Student: How does a binder grip a helix whose exposed face mixes a little hydrophobic surface with charges of both signs? That is the problem posed by this site on a sulfhydryl oxidase from Parasitiformes.

The target sequence is: MEYGDYESRTRHSPRSRTPPHDGDAPCRACTNFKSLLKSKSGKATAVPKDCPLDRDQLGQHTWSFLHTVAAYFPKKPSLEQQAGMKTFLDLLGKFYPCDHCAADFRTEMEQSPPKVSSREALSQWMCEQHNIVNRKLGKKEFDCTKVLERWLHGPEDGSCG

The starting minibinder is: GLEKLLEKVIKEAKKYGDKFKEVIKLIEKYMKTGKLEDLVEASVNFIFVARKNYKKISDELKKLAKELEKEVERRQEEEQQ

Computed backbone of the complex, before any changes:
């Protein structure tokens, strides 16, 4: 499988603020996801339902997705699963709809190729890549020893179910 | 067997300039260490690069990628026994 000289085609940047994509717990789709029929306290802002995501919102959603992908990656992946994950991330770097973001991601993957030998290796690698971005943005870094707690199990106290 | 297969892979891959440079480094690492995990890493990267360049590489290199995949899977099964 070959992708030509496509650099990036991110001519469409999200322009709206939208709530986090927090209603879809990743593995809750595989189990009984409890409906969050929370009473609205009146402080919830009505977010226009048809607004495109802005760059920061898209980035936040994308990192949440990628961390979840890593957290559910097999513990002992086959050769096909490992090569497939490298292909997936390579293609993500080609099609991500933010030219600058995509170019940075591709550059970082050249310097630190994805670690696809196990769930733990990929989850750590993903956390390290996310923290490279966090440092560039002046954001607090995530503790990479806690990636599976954050993205797979939830805290030990069971507050996420 | 495997050593001859890896030598063929290196020989054919060198014909493609820098495209397989990392693959060759990983194969050479395995040849020094003999560790199954290093063979797996080399093989995964070879499969990935071969697929990425499928239309530009020879049928011989495509066949070598498939042969290496089968041999590594066989060795992984043996390690589990």
């Amino acid at each position: 499988m070959e992708y030509g000289d496509y650099e990036s085609r991110t001519r469409h940047s999200p322009r709206s603020r939208t709530p986090p994509h927090d209603g879809d717990a990743p593995c809750r789709a595989c189990t009984n996801f409890k409906s969050l029929l929370k009473s609205k306290s009146g402080k919830a802002t009505a977010v226009p339902k048809d607004c495109p995501l802005d760059r920061d919102q898209l980035g936040q959603h994308t990192w949440s997705f990628l961390h979840t992908v890593a957290a559910y990656f097999p513990k002992k992946p086959s050769l096909e699963q490992q090569a497939g994950m490298k292909t997936f991330l390579d293609l993500l770097g080609k099609f991500y709809p933010c030219d600058h973001c995509a170019a940075d991601f591709r550059t970082e993957m050249e310097q630190s190729p994805p670690k696809v030998s196990s769930r733990e290796a990929l989850s750590q690698w993903m956390c390290e890549q996310h923290n490279i971005v966090n440092r560039k943005l002046g954001k607090k870094e995530f503790d990479c020893t806690k990636v599976l707690e954050r993205w797979l199990h939830g805290p030990e106290d069971g507050s996420c179910g | 067997g495997l050593e001859k297969l890896l030598e063929k892979v290196i020989k054919e891959a060198k014909k493609y300039g820098d495209k397989f440079k990392e693959v060759i480094k990983l194969i050479e690492k395995y040849m020094k260490t003999g560790k199954l995990e290093d063979l797996v890493e080399a093989s995964v990267n070879f499969i990935f690069v071969a697929r990425k360049n499928y239309k530009k590489i020879s049928d011989e290199l495509k066949k070598l990628a498939k042969e290496l995949e089968k041999e590594v899977e066989r060795r992984q099964e043996e390690e589990q026994q």

Tutor: It has to cover the nonpolar patch while accommodating the charges. The structures here are computed, and every verdict on binding comes from a prediction of interface quality, with nothing measured.

The target offers Leu79 and Ala83 among the polar Gln82 and Thr87, acidic Glu80 and Asp90, and basic Lys86 and Lys94. The binder meets them with its third helix, including positions 40 to 52, and its fourth, including 69 to 76.

Student: Taking swaps as changes to the binder, what does p.Val44Trp + p.Gln76Tyr do?

Tutor: It ranks far lower than the start. Val44 nestles against the target's Leu79, Gln82 and Ala83, while Gln76 only grazes Leu79. The mutant has no reliable placement, so its contacts are unknown. Tryptophan may be too large for the valine's space, though the tyrosine could also contribute.

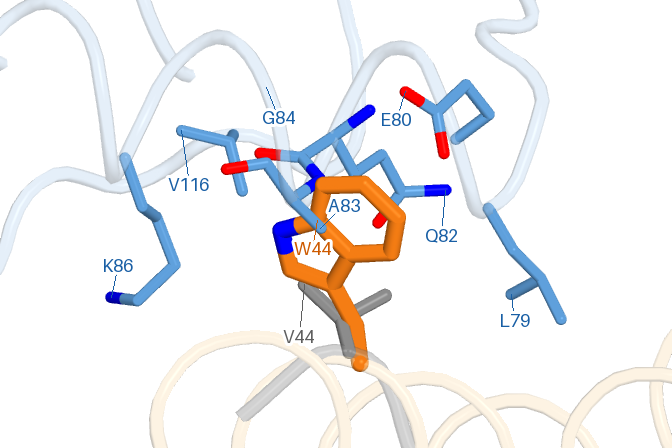
Here p.Val44Trp is overlaid on the earlier pose near Leu79, Gln82 and Ala83, with the old side chain gray, the new one orange and target residues blue. Only one of the repeated predictions is pictured each time, with dashes for its possible hydrogen bonds; the text follows the consensus of the predictions, so the two can differ.

Student: And p.Val44Thr + p.Phe48Asn?

Tutor: That is expected to hurt badly, and the binder's position becomes uncertain. Phe48 ordinarily lies across the target's Lys86, Thr87 and Asp90; even charged side chains have carbon stretches a ring can cover. Both swaps add polarity, probably sacrificing nonpolar contact.

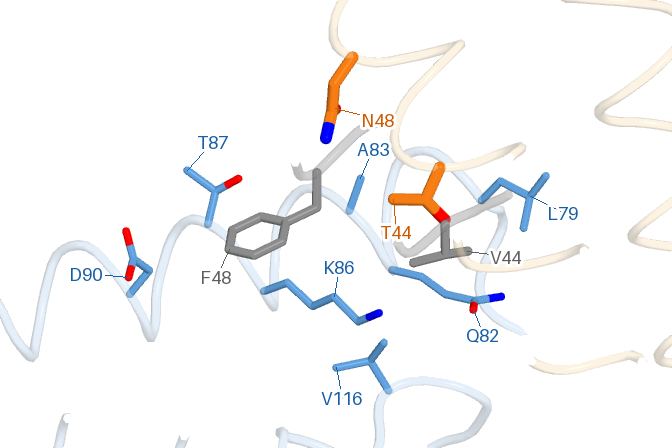
The swaps p.Val44Thr + p.Phe48Asn are shown with target Leu79, Ala83, Lys86, Thr87 and Asp90.

Student: What about p.Ile47Tyr + p.Gln76Asn?

Tutor: It falls far lower, without a trustworthy docking. Ile47 rests on the target's Ala83, whose tiny side chain lets a partner come close. Tyrosine might crowd that approach, but its effect can't be separated from shortening residue 76.

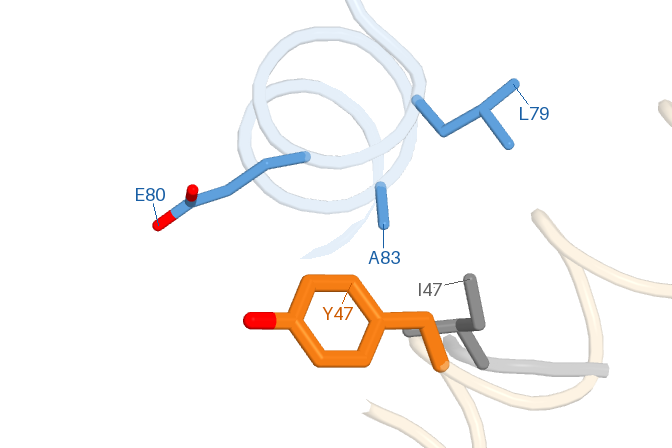
The swap p.Ile47Tyr appears beside target Leu79, Glu80 and Ala83.

Student: How does p.Arg51Leu + p.Glu69Tyr fare?

Tutor: Much lower than the start. Arg51 forms a salt bridge with the target's Glu80, whereas leucine merely brushes Thr87. Tyr69 replaces an acid near Glu80 and leans on Leu79. The binder shifts, with its Glu73 leaving Leu79 and its Lys52 settling against Asp90, away from Lys94. The lost bridge plausibly outweighs the gains.

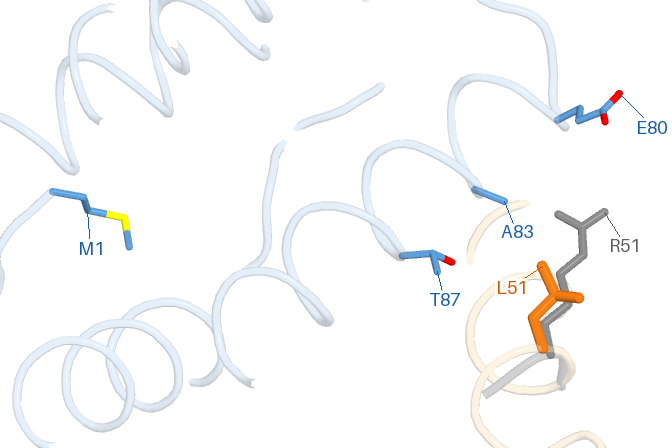
The swap p.Arg51Leu is drawn with target Glu80, Ala83 and Thr87.

Student: What happens with p.Arg51Ile + p.Val72Phe?

Tutor: The ranking drops steeply, and no dependable arrangement emerges. Isoleucine cannot replace arginine's charge pairing with Glu80, and phenylalanine adds bulk where Val72 already meets the target's Leu79. Either could be responsible.

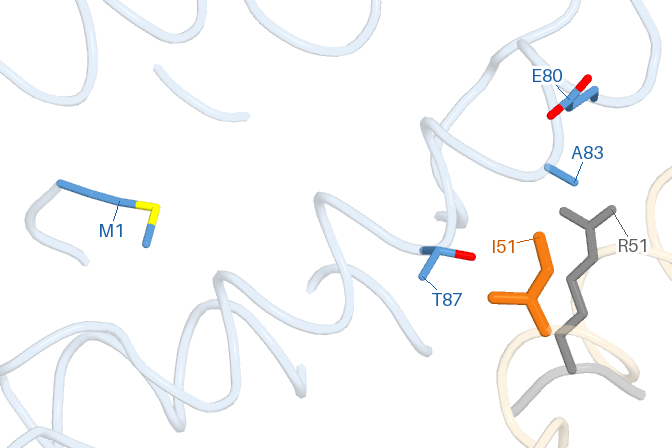
The swap p.Arg51Ile is seen near target Glu80, Ala83 and Thr87.

Student: And p.Ile47Leu + p.Val72Met?

Tutor: These are expected to hurt greatly, leaving the binding geometry unresolved. Both keep hydrophobic character, but they reshape the side chains facing Ala83 and Leu79. My inference is that shape matters here as well as greasiness.

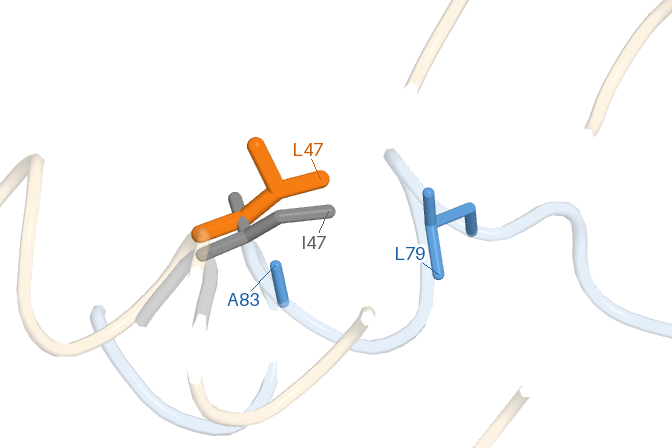
The swap p.Ile47Leu sits opposite target Leu79 and Ala83.

Student: Where does p.Val40Phe + p.Lys52Tyr land?

Tutor: Far lower, with no credible placement. Val40 touches the target's Leu79, where a ring may not fit. Lys52 bridges to Asp90 while lying near the like-charged Lys94, so tyrosine would give up an attraction along with a repulsion.

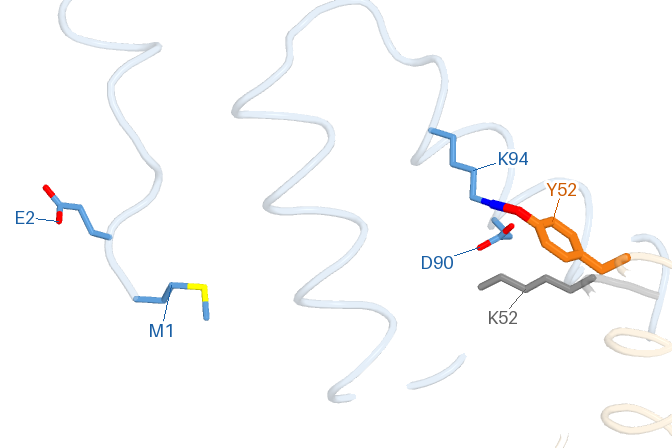
The swap p.Lys52Tyr is pictured with target Asp90 and Lys94.

Student: What do the predictions say of p.Val44Tyr + p.Phe48Tyr?

Tutor: They rank it far lower and cannot settle how it docks. A large ring again replaces the compact valine over Leu79, Gln82 and Ala83, suggesting crowding, while the ring at 48 gains a hydroxyl that may bring its own cost.

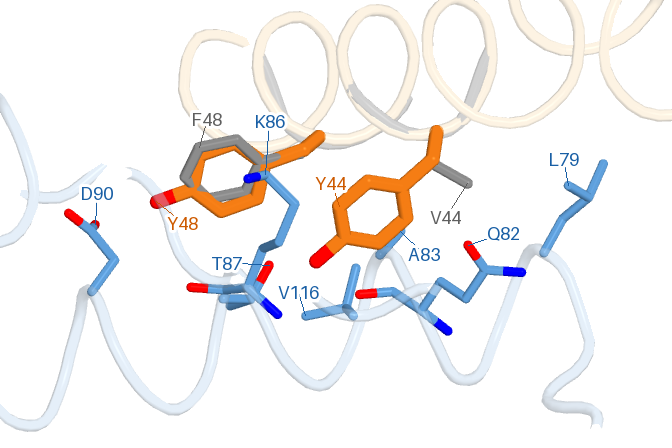
The swaps p.Val44Tyr + p.Phe48Tyr are overlaid on the earlier pose by target Leu79, Gln82, Ala83, Lys86, Thr87 and Asp90.

Student: And p.Phe48Tyr + p.Val72Ile?

Tutor: This also ranks much lower. Tyr48 keeps Lys86 and Thr87 but loses Asp90, and Ile72 still meets Leu79. The binder's Ile47 gains contact with Leu79 as Glu73 loses it, and Lys52 moves away from Lys94. Such modest rearrangements don't explain so large a fall.

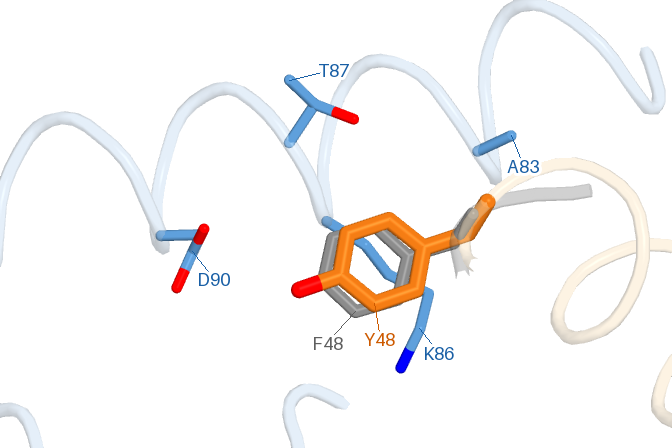
The swap p.Phe48Tyr is displayed against target Lys86, Thr87 and Asp90.

Student: What comes of p.Tyr54Glu + p.Glu69Asp?

Tutor: It is expected to hurt severely, and the complex is no longer predicted with confidence. Aspartate keeps a negative charge at the position near Glu80. Tyr54, on the third helix, has no consistent target contact, so any effect there may be indirect, perhaps through the binder's fold.

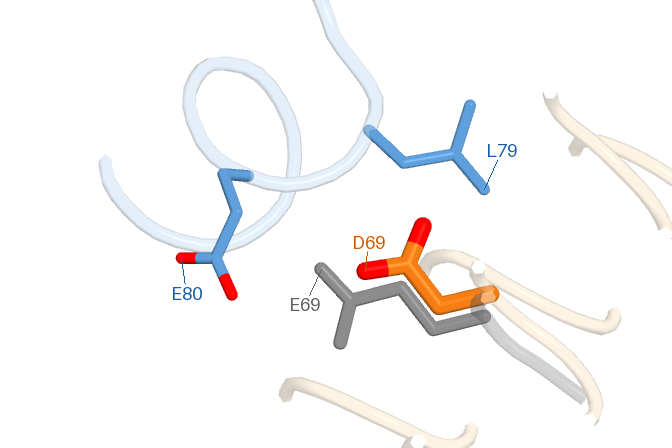
The swap p.Glu69Asp is shown near target Leu79 and Glu80.

Student: How about p.Val40Thr + p.Glu69Ala?

Tutor: This ranks higher and becomes the best design so far. Thr40 lightly touches Leu79 and Gln82, a looser contact with Leu79 than valine's. Ala69 just reaches Leu79 and removes the acid beside Glu80, while the binder's Val44 gains contact with Lys86. Relief of repulsion is a reasonable explanation, though neither swap is tested alone.

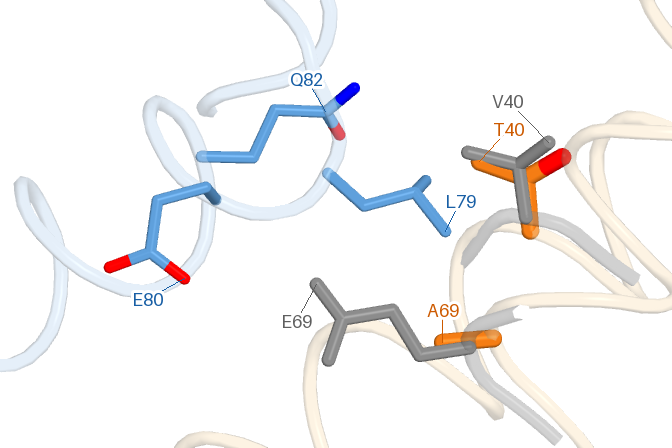
The swaps p.Val40Thr + p.Glu69Ala appear with target Leu79, Glu80 and Gln82.

Student: Starting from that design, what does p.Phe48Glu + p.Ala69Trp do?

Tutor: It ranks far lower, and its position on the target is unclear. Glutamate removes the ring covering Lys86, Thr87 and Asp90 and could repel that aspartate. Tryptophan may also overfill the space by Leu79.

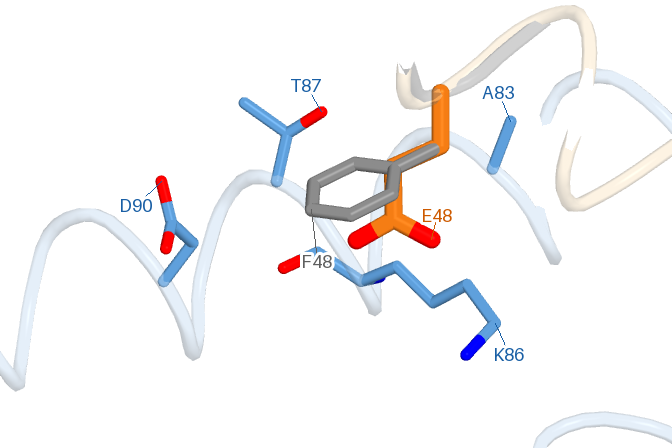
The swap p.Phe48Glu is overlaid on the earlier pose beside target Lys86, Thr87 and Asp90.

Student: And p.Ile47Phe + p.Ala69Arg?

Tutor: Expect it to hurt considerably. Arg69 lies against Leu79 and Glu80 and bridges to the latter, but Phe47 only skims Glu80 and Ala83, losing isoleucine's close fit. That loss may dominate; a new salt bridge doesn't guarantee a higher ranking.

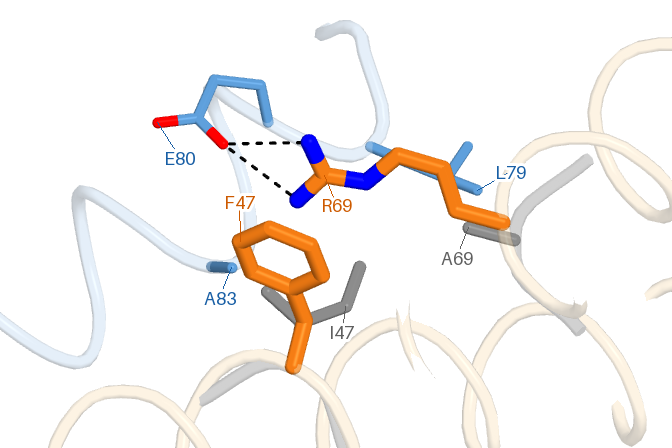
The swaps p.Ile47Phe + p.Ala69Arg are drawn with target Leu79, Glu80 and Ala83.

Student: What of p.Phe48Thr + p.Lys52Asn?

Tutor: It sits far lower than the best design so far, with no convincing docking. Both original residues engage the target's Asp90, one through its ring and the other through its charge. Short, neutral replacements probably leave that end of the site poorly held.

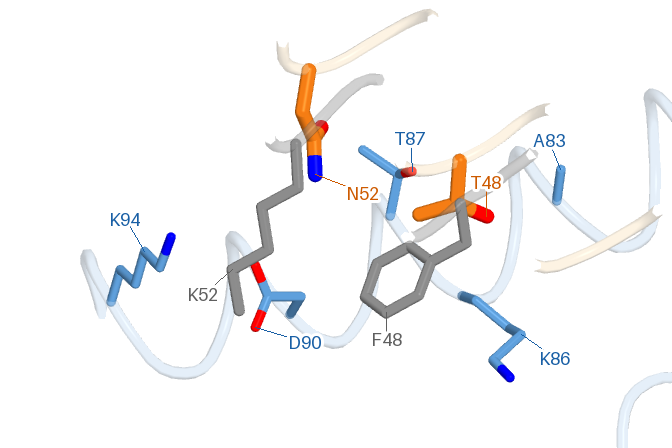
The swaps p.Phe48Thr + p.Lys52Asn face target Lys86, Thr87, Asp90 and Lys94.

Student: How does p.Lys8Arg + p.Asn45Glu compare?

Tutor: It is expected to help, and both swaps join Thr40 and Ala69 in the best design so far. Asn45 only grazes the target's Lys86, whereas Glu45 forms a salt bridge with it, although Val44 loses its contact there. Residue 8, on the first helix, makes no lasting target contact either way. The bridge is the likelier cause, but it isn't isolated.

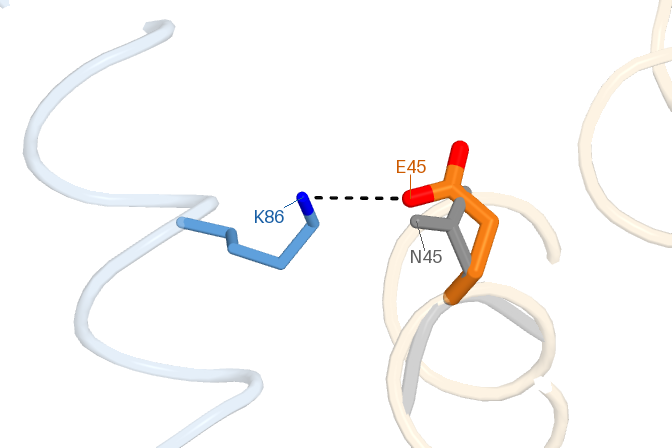
The swap p.Asn45Glu is seen with target Lys86.

Student: And p.Arg51Thr + p.Ala69Val?

Tutor: That ranks lower, so neither swap is kept. Thr51 loses the Glu80 bridge and finds no stable partner. The binder's Val69, Thr40 and Ile47 now press against Leu79, while Glu73 lets go. The extra hydrophobic contact apparently doesn't repay the lost charge pair.

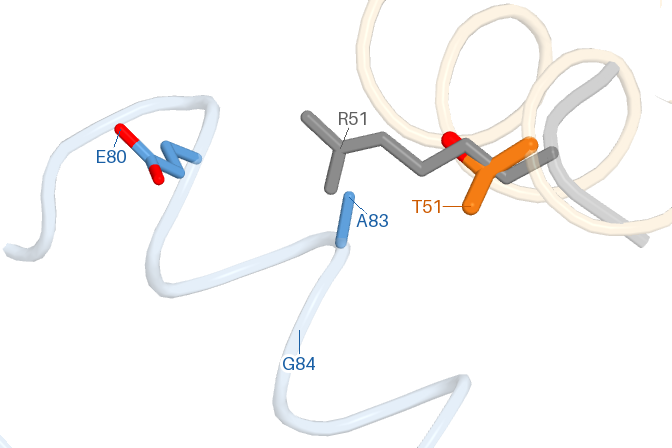
The swap p.Arg51Thr is pictured near target Glu80 and Ala83.

Student: Which design is best overall?

Tutor: The one carrying p.Lys8Arg + p.Val40Thr + p.Asn45Glu + p.Glu69Ala. It ranks far higher than the start, with a confidently predicted interface.

Its sequence is: GLEKLLERVIKEAKKYGDKFKEVIKLIEKYMKTGKLEDLTEASVEFIFVARKNYKKISDELKKLAKELAKEVERRQEEEQQ

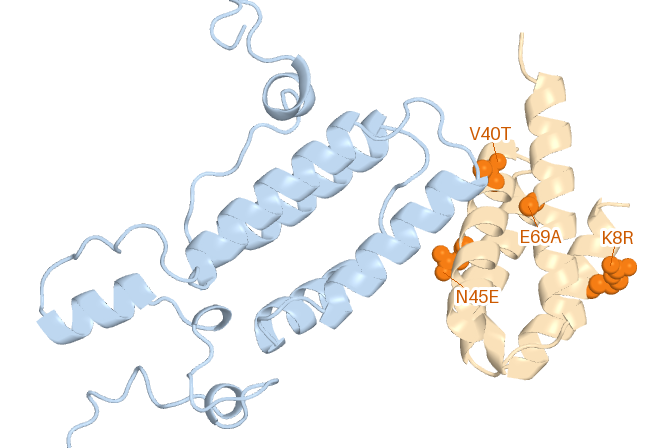
The whole final complex shows the target in pale blue, the binder in pale orange and the side chains changed from the start as orange spheres.

Student: So what does this target want from a binder?

Tutor: The predictions favor compact, branched hydrophobic side chains over the target's Leu79 and Ala83, supplied by the binder's Val44, Ile47 and Val72, with Glu73 also against Leu79. They favor Phe48 across Lys86, Thr87 and Asp90. Around these belong complementary charges: binder Arg51 for target Glu80, Glu45 for Lys86, and Lys52 for Asp90, despite nearby Lys94. Small, neutral residues suit binder positions 40 and 69.

Since the swaps come in pairs, individual preferences remain inferences. Still, the predictions argue against large rings at 40, 44, 47 or 72, polar replacements for Phe48, an acid at 69, and trading the salt bridges at 51 or 52 for neutral side chains.